# Designing a nanobody against UreE

The target is urease accessory protein UreE from Cyanophyceae: MVVLTRRLAPDSQAAVIGILPLTADERTRSRYRHDLPDGSVVFLQLPRGTVLQDGDLLQADDGQQLRVSAKPEPVLTVTAATPLALMLATYHLGNRHVPLEVTDHYLRLAPDSVLQAMLVEQLQVQVKEEMAPFCPQAGAYQHHAHTHDDHRHDHHHHH

The starting nanobody, numbered sequentially along its chain: QVQLVESGGGSVQAGGSLRLSCAASGYDYSRPNMGWFRQAPGKEREGVAALLTGGGKTYYADSVKGRFTVSLDNAKNTVYLQMNSLKPEDTALYYCAAVYILLGSVLSTGAWDYWGQGTQVTVSA

Predicted complex (target, then binder):
């Protein structure tokens, strides 16, 4: 087992002892136990509130390092015929405080049947269910109870 | 499940060269670390070379430094062991090994979880 206590910026030259594949939600858990397929165990003991990004390095007290990778997970991938249609979809999803990966070619979000229906039927964009890396925009509309309760993501402006 | 298939073994005269290949498959999400081990008749399995795939760092046993080179072809998911200036004492069954997180000594057999079936290398005087 290995205990990781520091996060460092990406460094392609780092001699990492392994890759730690984490979903988007797992990358928000600064103090957590991860079990790998081969039975290896990794403990994160990072400062609370640390959010990991794809490519980040994690360092143990003895200097050994792991690299974080975005683990493929169930997502909705949104594409549109025009850039404006994609921008409008981004606006409406952001307005609902949906954690969202935004690119100039697609959007990604966690599976949600209600949002999928709105996207397809009302906004008339294309939506594909797939397994893919999910890297939502950090902190934009995601309500962290940064002084409040533990895992309830709530909108700042209301409850 | 990680599966490892070695190839490229054979017979060669001393001073010759061989290139071993290890094709890896069945791993989830990211390529594991890769290593080469060998076992001569009547001897214990020993580490020869290793590659930390996350950063490309390589390790070699003192007995093979300067003669053997490990490398990775990302496109083919294949690790190679180029063996030059071969000696009769290099005669052994060569194994490919893999591990997701390498804990402990890099060239220790105990640090590795998955193993291939091996390919024979024979070096005649």
């Amino acid at each position: 087992m290995v205990v990781l206590t520091r996060r460092l910026a990406p460094d392609s030259q780092a001699a990492v002892i392994g890759i730690l594949p984490l979903t988007a939600d797992e990358r928000t858990r600064s103090r957590y136990r991860h079990d790998l397929p081969d039975g290896s165990v990794v403990f994160l003991q990072l400062p609370r509130g640390t959010v990991l990004q794809d490519g980040d390095l994690l360092q143990a007290d003895d200097g050994q390092q792991l690299r974080v990778s975005a683990k493929p997970e169930p997502v909705l991938t949104v594409t549109a015929a025009t850039p404006l249609a994609l921008m409008l979809a981004t606006y409406h999803l952001g307005n609902r405080h949906v954690p969202l990966e935004v690119t100039d070619h697609y959007l990604r979000l966690a599976p949600d049947s209600v949002l999928q229906a709105m996207l397809v039927e009302q906004l008339q964009v294309q939506v594909k269910e797939e397994m893919a890396p999910f890297c939502p925009q950090a902190g934009a509309y995601q309500h962290h109870a940064h002084t409040h309760d533990d895992h309830r993501h709530d909108h700042h402006h209301h409850h | 499940q990680v599966q490892l298939v070695e190839s490229g073994g054979g017979s060669v005269q001393a001073g010759g060269s061989l290139r071993l290949s290890c094709a890896a498959s069945g791993y989830d999400y990211s390529r594991p670390n890769m290593g080469w081990f060998r076992q001569a008749p009547g001897k214990e399995r020993e580490g020869v070379a290793a590659l930390l795939t996350g950063g490309g760092k390589t390790y070699y046993a003192d007995s093979v430094k300067g003669r053997f080179t490990v490398s990775l072809d990302n496109a083919k998911n294949t690790v190679y062991l180029q063996m030059n200036s071969l000696k009769p004492e290099d005669t052994a069954l060569y194994y490919c090994a893999a591990v997701y997180i390498l804990l402990g000594s890099v060239l220790s057999t105990g640090a590795w979880d998955y193993w291939g079936q091996g390919t024979q290398v024979t070096v005649s005087a």

All structures and outcomes here are a model's predictions, untested by experiment.

## Mutant 1

Q: The binder's Asn33 hydrogen-bonds to the backbone of target Ile17, and Leu103 rests against target Met1. What does Asn33Ser/Leu103Phe do?

A: Predicted affinity is much lower, and the model finds no reliable pose. Serine may be too short to keep the hydrogen bond, though phenylalanine could also be responsible.

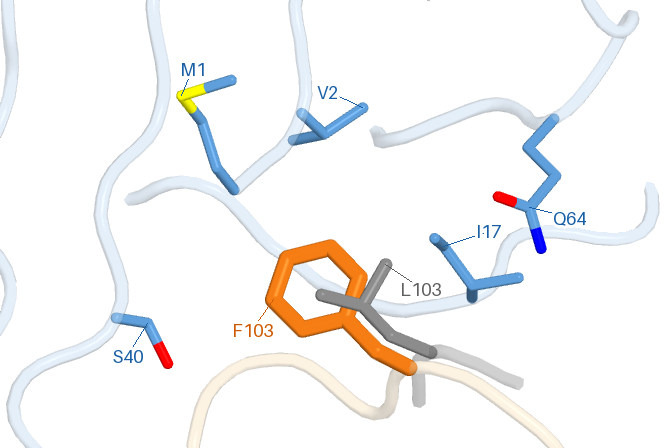
Leu103Phe near target Met1, Val2 and Ile17, with the old side chain gray, the new one orange and target residues blue. Here and below, any dashes link polar atoms that lie close in one sampled model; the text counts only contacts that most of the models share.

## Mutant 2

Q: Gly55 grazes target Ser12, Ala14, Val16 and Arg67, while Tyr100 lies against target Asp38 and Leu103 against Met1. How does Gly55Ile/Tyr100Lys/Leu103Tyr fare?

A: It is predicted to be strongly deleterious, with no dependable placement. Any attraction between lysine and Asp38 apparently cannot offset the combined disruption.

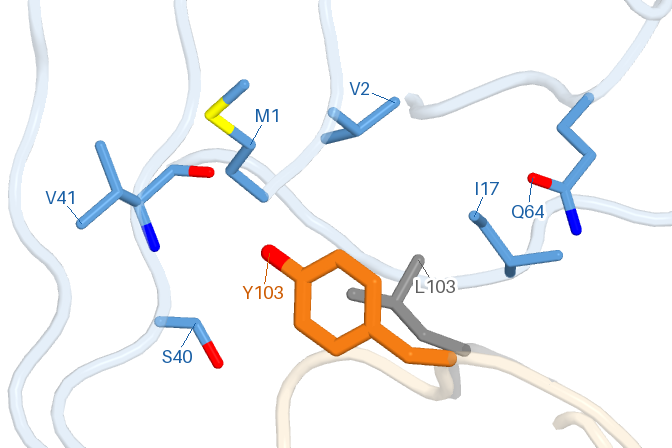
Leu103Tyr, overlaid on the earlier pose, near target Met1, Val2 and Gln64.

## Mutant 3

Q: Leu103 touches target Met1, and the binder's Asp113 sits near the like-charged target Asp38. What comes of Leu103Arg/Asp113Asn?

A: The mutant is inferior by the score. It docks differently, with Arg103 against target Pro37 and Asn113 making no lasting contact. The shift obscures what either change would do in the original pose.

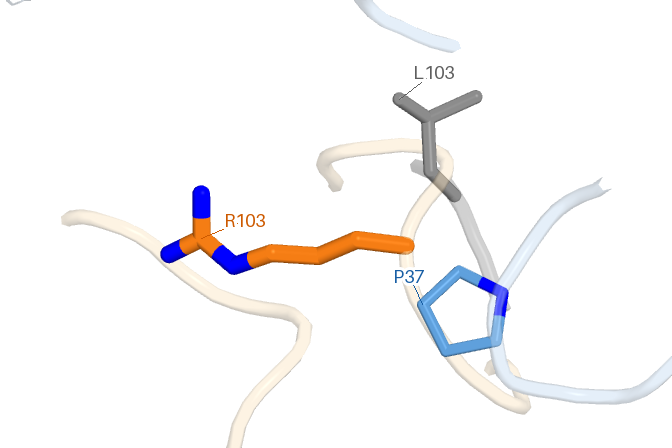
Leu103Arg beside target Pro37, with the old binder overlaid on the new pose.

## Mutant 4

Q: Leu52 brushes target Val16, Leu103 meets target Met1, and Tyr114 leans on target Asp38. What about Leu52Glu/Leu103Ile/Tyr114Leu?

A: By the model, it is far less likely to bind, and no clear pose emerges. A charge beside nonpolar Val16 may be costly, as may losing the ring at 114.

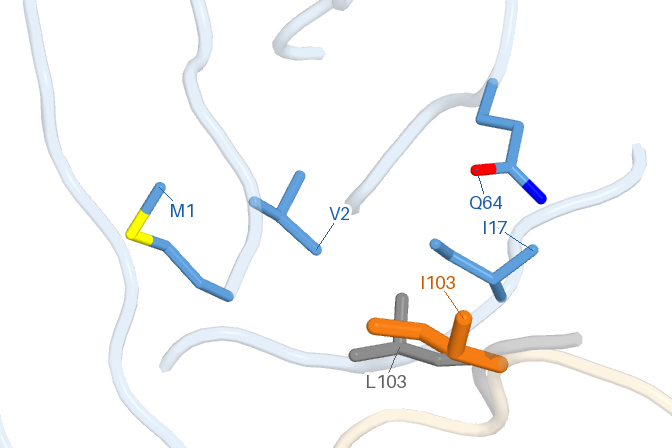
Leu103Ile near target Met1, Val2, Ile17 and Gln64.

## Mutant 5

Q: Gly55 lightly touches the target around Ala14, and Tyr100 contacts target Asp38. How does Gly55Lys/Tyr100Leu compare?

A: Predicted affinity is lower. Lys55 reaches target Gln13, Leu100 meets Pro37 and Asp38, and the binder's Thr53 picks up target Ile19. However, Ser30 loses target Ile19 and Leu103 loses Met1, so the new contacts may come at the expense of fit elsewhere.

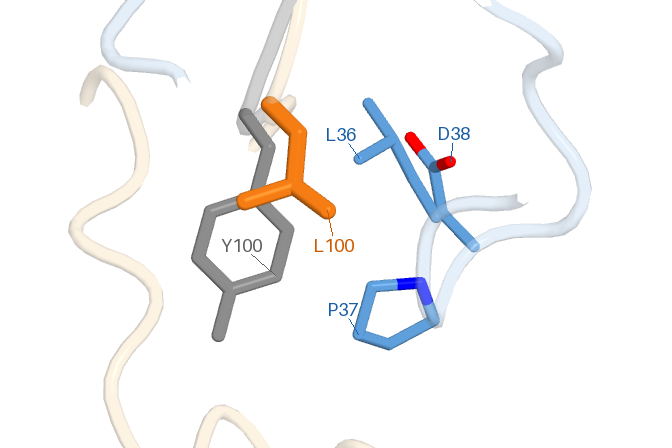
Tyr100Leu near target Leu36, Pro37 and Asp38.

## Mutant 6

Q: Tyr100 sits against target Asp38, Leu102 shares a backbone hydrogen bond with target Ile17, and Val106 has no persistent contact. What follows from Tyr100Trp/Leu102Gly/Val106Ala?

A: The combination is predicted to be very harmful, leaving the pose uncertain. Glycine can form the same backbone bond, but its flexibility may loosen the binder's third loop, CDR3.

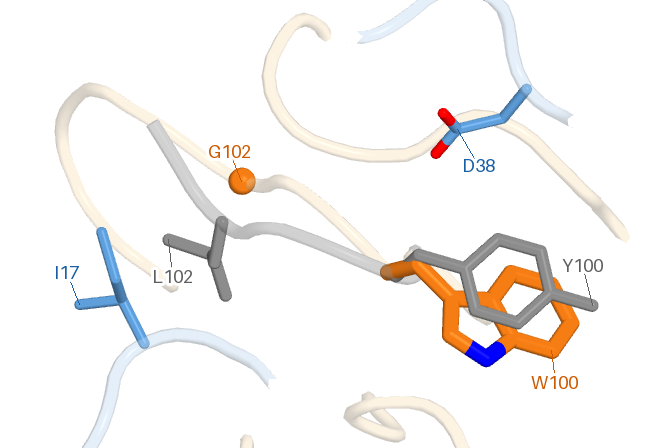
Tyr100Trp and Leu102Gly, overlaid on the earlier pose, near target Ile17 and Asp38.

## Mutant 7

Q: Tyr29 lies against target Lys71 and Pro72, and Leu103 against target Met1. What is the effect of Tyr29Trp/Leu103Asp?

A: By the score, this mutant is inferior. Trp29 covers a different target patch, comprising Ile19, Leu20, Pro21, Leu36 and Pro37, while Asp103 only skims Met1 and Gln64. The large ring may not make up for reduced packing at 103.

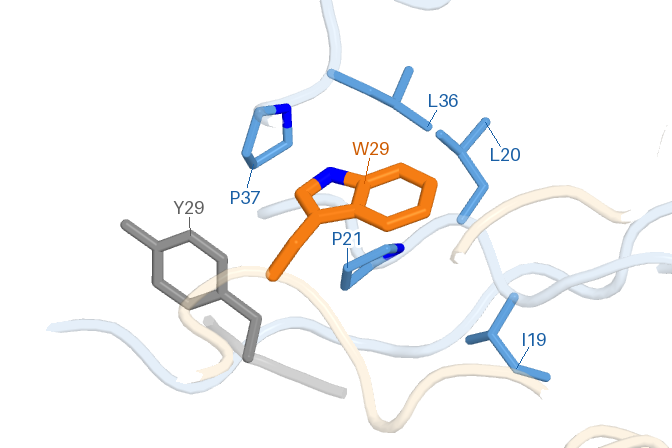
Tyr29Trp near target Ile19, Pro21 and Leu36, with the old binder overlaid on the new pose.

## Mutant 8

Q: Leu52 just reaches target Val16, and Leu102 pairs its backbone with target Ile17. How does Leu52Thr/Leu102Glu do?

A: Binding is predicted to be much weaker, and the model cannot settle on a pose. Both changes put polar groups beside nonpolar target residues, where shedding water is probably expensive.

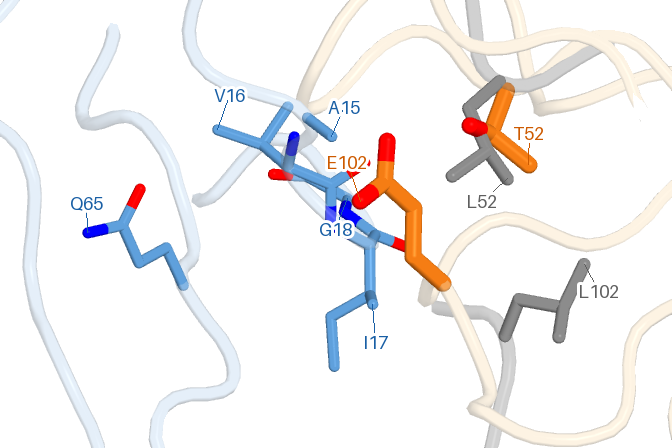
Leu102Glu and Leu52Thr, overlaid on the earlier pose, near target Ala15, Val16 and Ile17.

## Mutant 9

Q: Asp28 grazes target Pro37, Arg31 has no regular contact, and Asp113 faces the negative charge of target Asp38. What does Asp28Thr/Arg31Met/Asp113Asn bring?

A: It is predicted to be beneficial and becomes the current lead, with all three changes carried forward. Asn113 hydrogen-bonds to Asp38, while Thr28 and Met31 remain peripheral and Ser30 slips away from target Ile19. Replacing repulsion with a hydrogen bond is a plausible reason, but Asp113Asn also appeared in the inferior mutant 3, so context seems to matter.

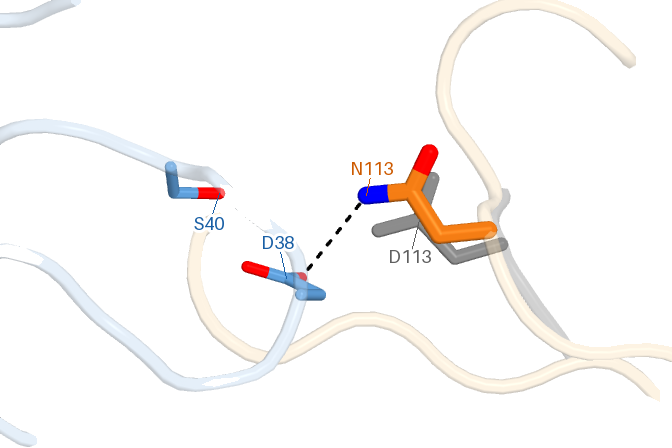
Asp113Asn near target Asp38 and Ser40.

## Mutant 10

Q: In the current lead, Ser30 hardly reaches target Ile19, Leu102 bonds to the backbone of target Ile17, and Leu103 contacts Met1. What happens with Ser30Leu/Leu102Phe/Leu103Ile?

A: Predicted affinity falls sharply. Leu30 meets target Ile19 and Pro21, Phe102 keeps the bond and presses against Ile17, and Ile103 retains Met1. Yet the binder's Ile101 loses target Gly18 and Ser40, suggesting that added bulk unseats it.

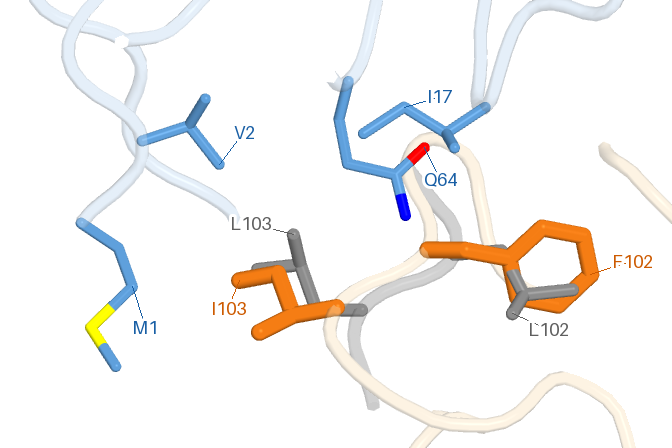
Leu103Ile and Leu102Phe near target Met1, Val2 and Ile17.

## Mutant 11

Q: Tyr29 covers target Pro21, Lys71 and Pro72, and the backbone of Gly54 hydrogen-bonds to target Arg67. Where does Tyr29Lys/Gly54Ser lead?

A: This mutant is far inferior by the score. The pose shifts, leaving Lys29 only grazing target Gln64 and Ser54 without a stable partner. Two anchors go at once, and lysine is probably a poor substitute for a ring among prolines and another lysine.

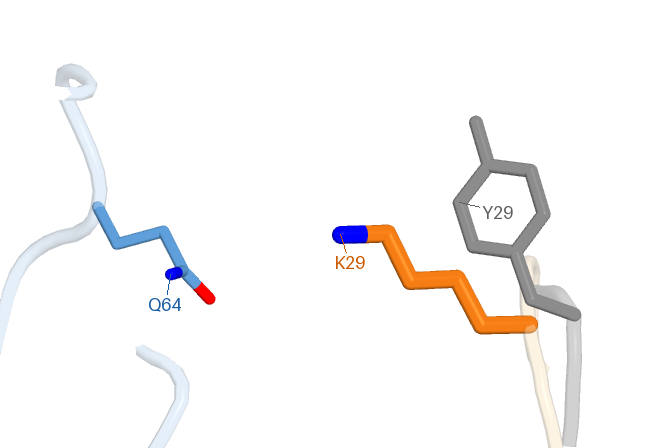
Tyr29Lys near target Gln64, with the old binder overlaid on the new pose.

## Mutant 12

Q: Gly54 bonds to target Arg67, Leu102 bonds to target Ile17, and Tyr114 touches Asp38. How is Gly54Trp/Leu102Met/Tyr114Trp judged?

A: The model considers it much less likely to bind. Trp54 lies on target Ile19, Met102 keeps its bond and contacts Ile17, Trp114 spans Pro37 and Asp38, and Ile101 gains target Val42. The Arg67 bond disappears, as does the contact between binder Lys57 and target Ala15. Extra packing may not compensate for disturbing the binder's second loop, CDR2.

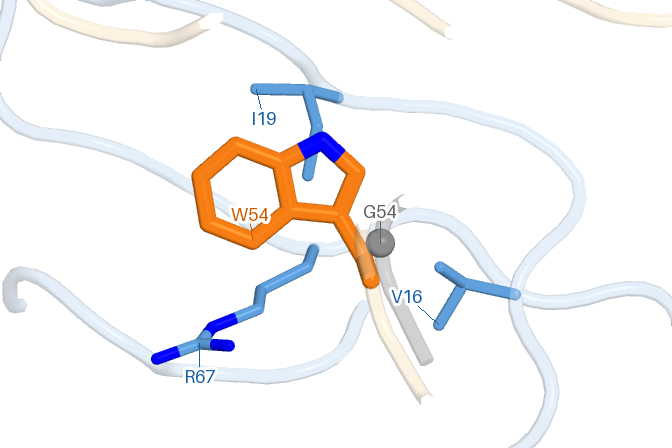
Gly54Trp near target Val16, Ile19 and Arg67.

## Mutant 13

Q: Lys57 rests on target Ala15, while Tyr100 contacts target Pro37 and Asp38 and bonds to the latter through its backbone. What does Lys57Leu/Tyr100Val yield?

A: It is predicted to be highly deleterious. Leu57 keeps Ala15, and Val100 keeps both interactions with Asp38 but loses Pro37. That small difference does not readily explain so large a drop.

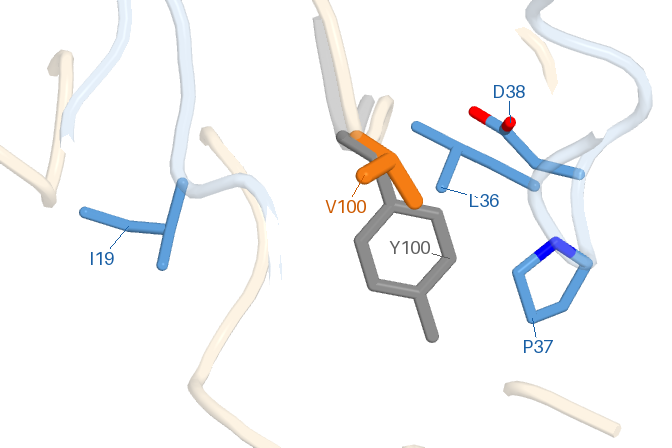
Tyr100Val near target Leu36, Pro37 and Asp38.

## Mutant 14

Q: Leu103 lies against target Met1, and Asn113 hydrogen-bonds to target Asp38. How does Leu103Arg/Asn113Tyr turn out?

A: Predicted affinity is higher, and both changes pass into the current lead. Arg103 forms a salt bridge with target Asp62, hydrogen-bonds to Gln64 and the Met1 backbone, and lies along Val2 and Ile17. Tyr113 rests against Asp38. Elsewhere, Ser30 regains target Ile19 and Leu52 gains Ala15, while Ile101 loses Gly18.

Arginine seems suited to this site, with a nonpolar stem for packing and a charged tip for polar partners. It made none of these contacts in mutant 3, however, so the benefit may depend on the accompanying changes.

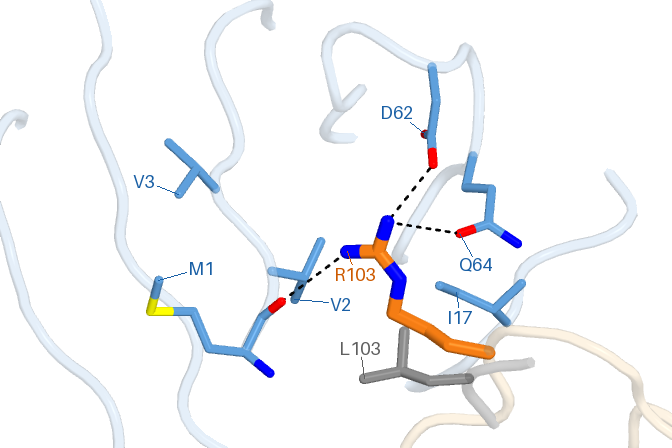
Leu103Arg near target Met1, Val2, Ile17, Asp62 and Gln64.

## Mutant 15

Q: Ser30 touches target Ile19, and Ile101 nestles among target Ile17, Leu36, Ser40 and Leu66. What is the result of Ser30Leu/Ile101Ala?

A: The pair is predicted to be severely harmful, with no trustworthy pose. Alanine probably leaves this mostly hydrophobic pocket underfilled, although Ser30Leu, also present in mutant 10, may contribute.

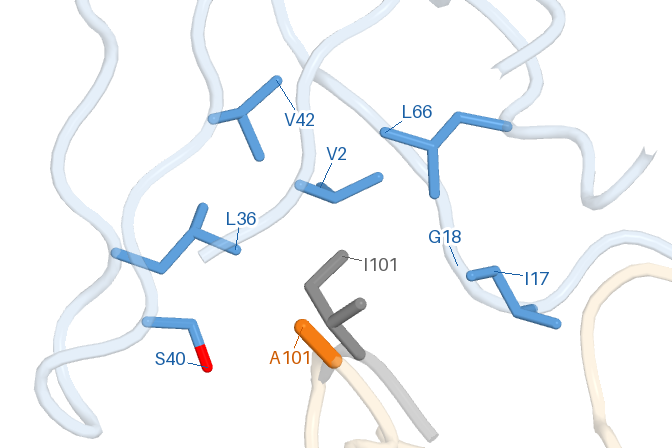
Ile101Ala, overlaid on the earlier pose, near target Ile17, Leu36, Ser40 and Leu66.

## Mutant 16

Q: Leu52 contacts target Ala15, Leu102 bonds to target Ile17, and Arg103 engages target Met1, Val2, Ile17, Asp62 and Gln64. What does Leu52Ile/Leu102Ile/Arg103Leu do?

A: Predicted affinity is far lower. Ile102 keeps its backbone bond, but Ile52 only brushes target Val16, and Leu103 skims Val2, Ile17 and Gln64. Tyr29 gains target Leu36 and Pro37, while the Asn33 and Gly54 hydrogen bonds and the Ser30 contact vanish. Losing arginine's polar network probably matters, and the two isoleucines may also disturb their loops.

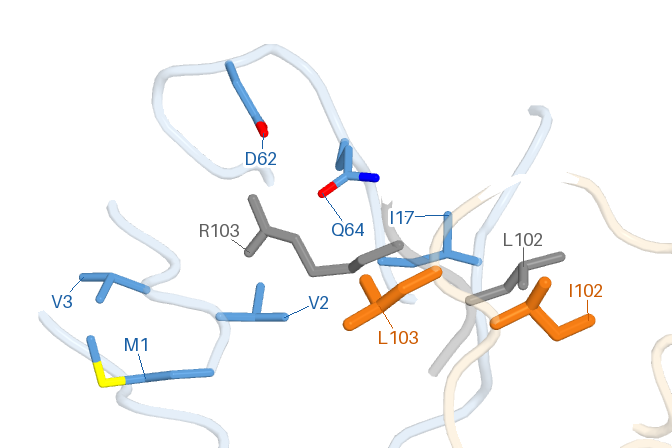
Arg103Leu and Leu102Ile near target Met1, Ile17, Asp62 and Gln64.

## What the target wants

The best design is mutant 14, which carries Asp28Thr/Arg31Met/Leu103Arg/Asp113Tyr relative to the start. It is far superior to the starting nanobody by the score, and its interface is modelled with confidence.

Its sequence: QVQLVESGGGSVQAGGSLRLSCAASGYTYSMPNMGWFRQAPGKEREGVAALLTGGGKTYYADSVKGRFTVSLDNAKNTVYLQMNSLKPEDTALYYCAAVYILRGSVLSTGAWYYWGQGTQVTVSA

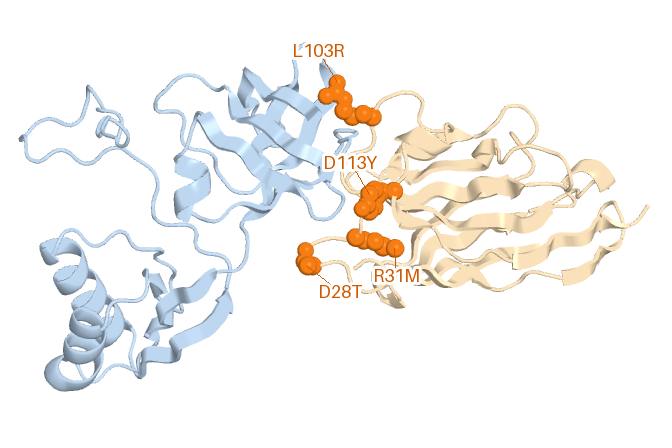
The final complex, with the target pale blue, the binder pale orange and side chains that differ from the start as orange spheres.

No change was tested alone, so these preferences are inferences. In CDR3, the predictions favor a hydrophobic Ile101 filling the target's Ile17/Leu36/Leu66 pocket, Leu102 pairing its backbone with Ile17, and a long, positive Arg103 reaching target Asp62 and Gln64. Around target Asp38, they favor uncharged residues, with tyrosines at binder positions 100, 113 and 114.

In the other loops, they favor keeping Tyr29 against the target's prolines, a small Ser30 by target Ile19, Leu52 and Lys57 by Ala15, and the hydrogen bonds from Asn33 to target Ile17 and from Gly54 to target Arg67.

The predictions argue against a negative charge facing Asp38, shrinking Ile101, and replacing Gly54 or Leu102. They also discourage adding bulk simply to gain contacts, since mutants with new packing often lost existing interactions elsewhere.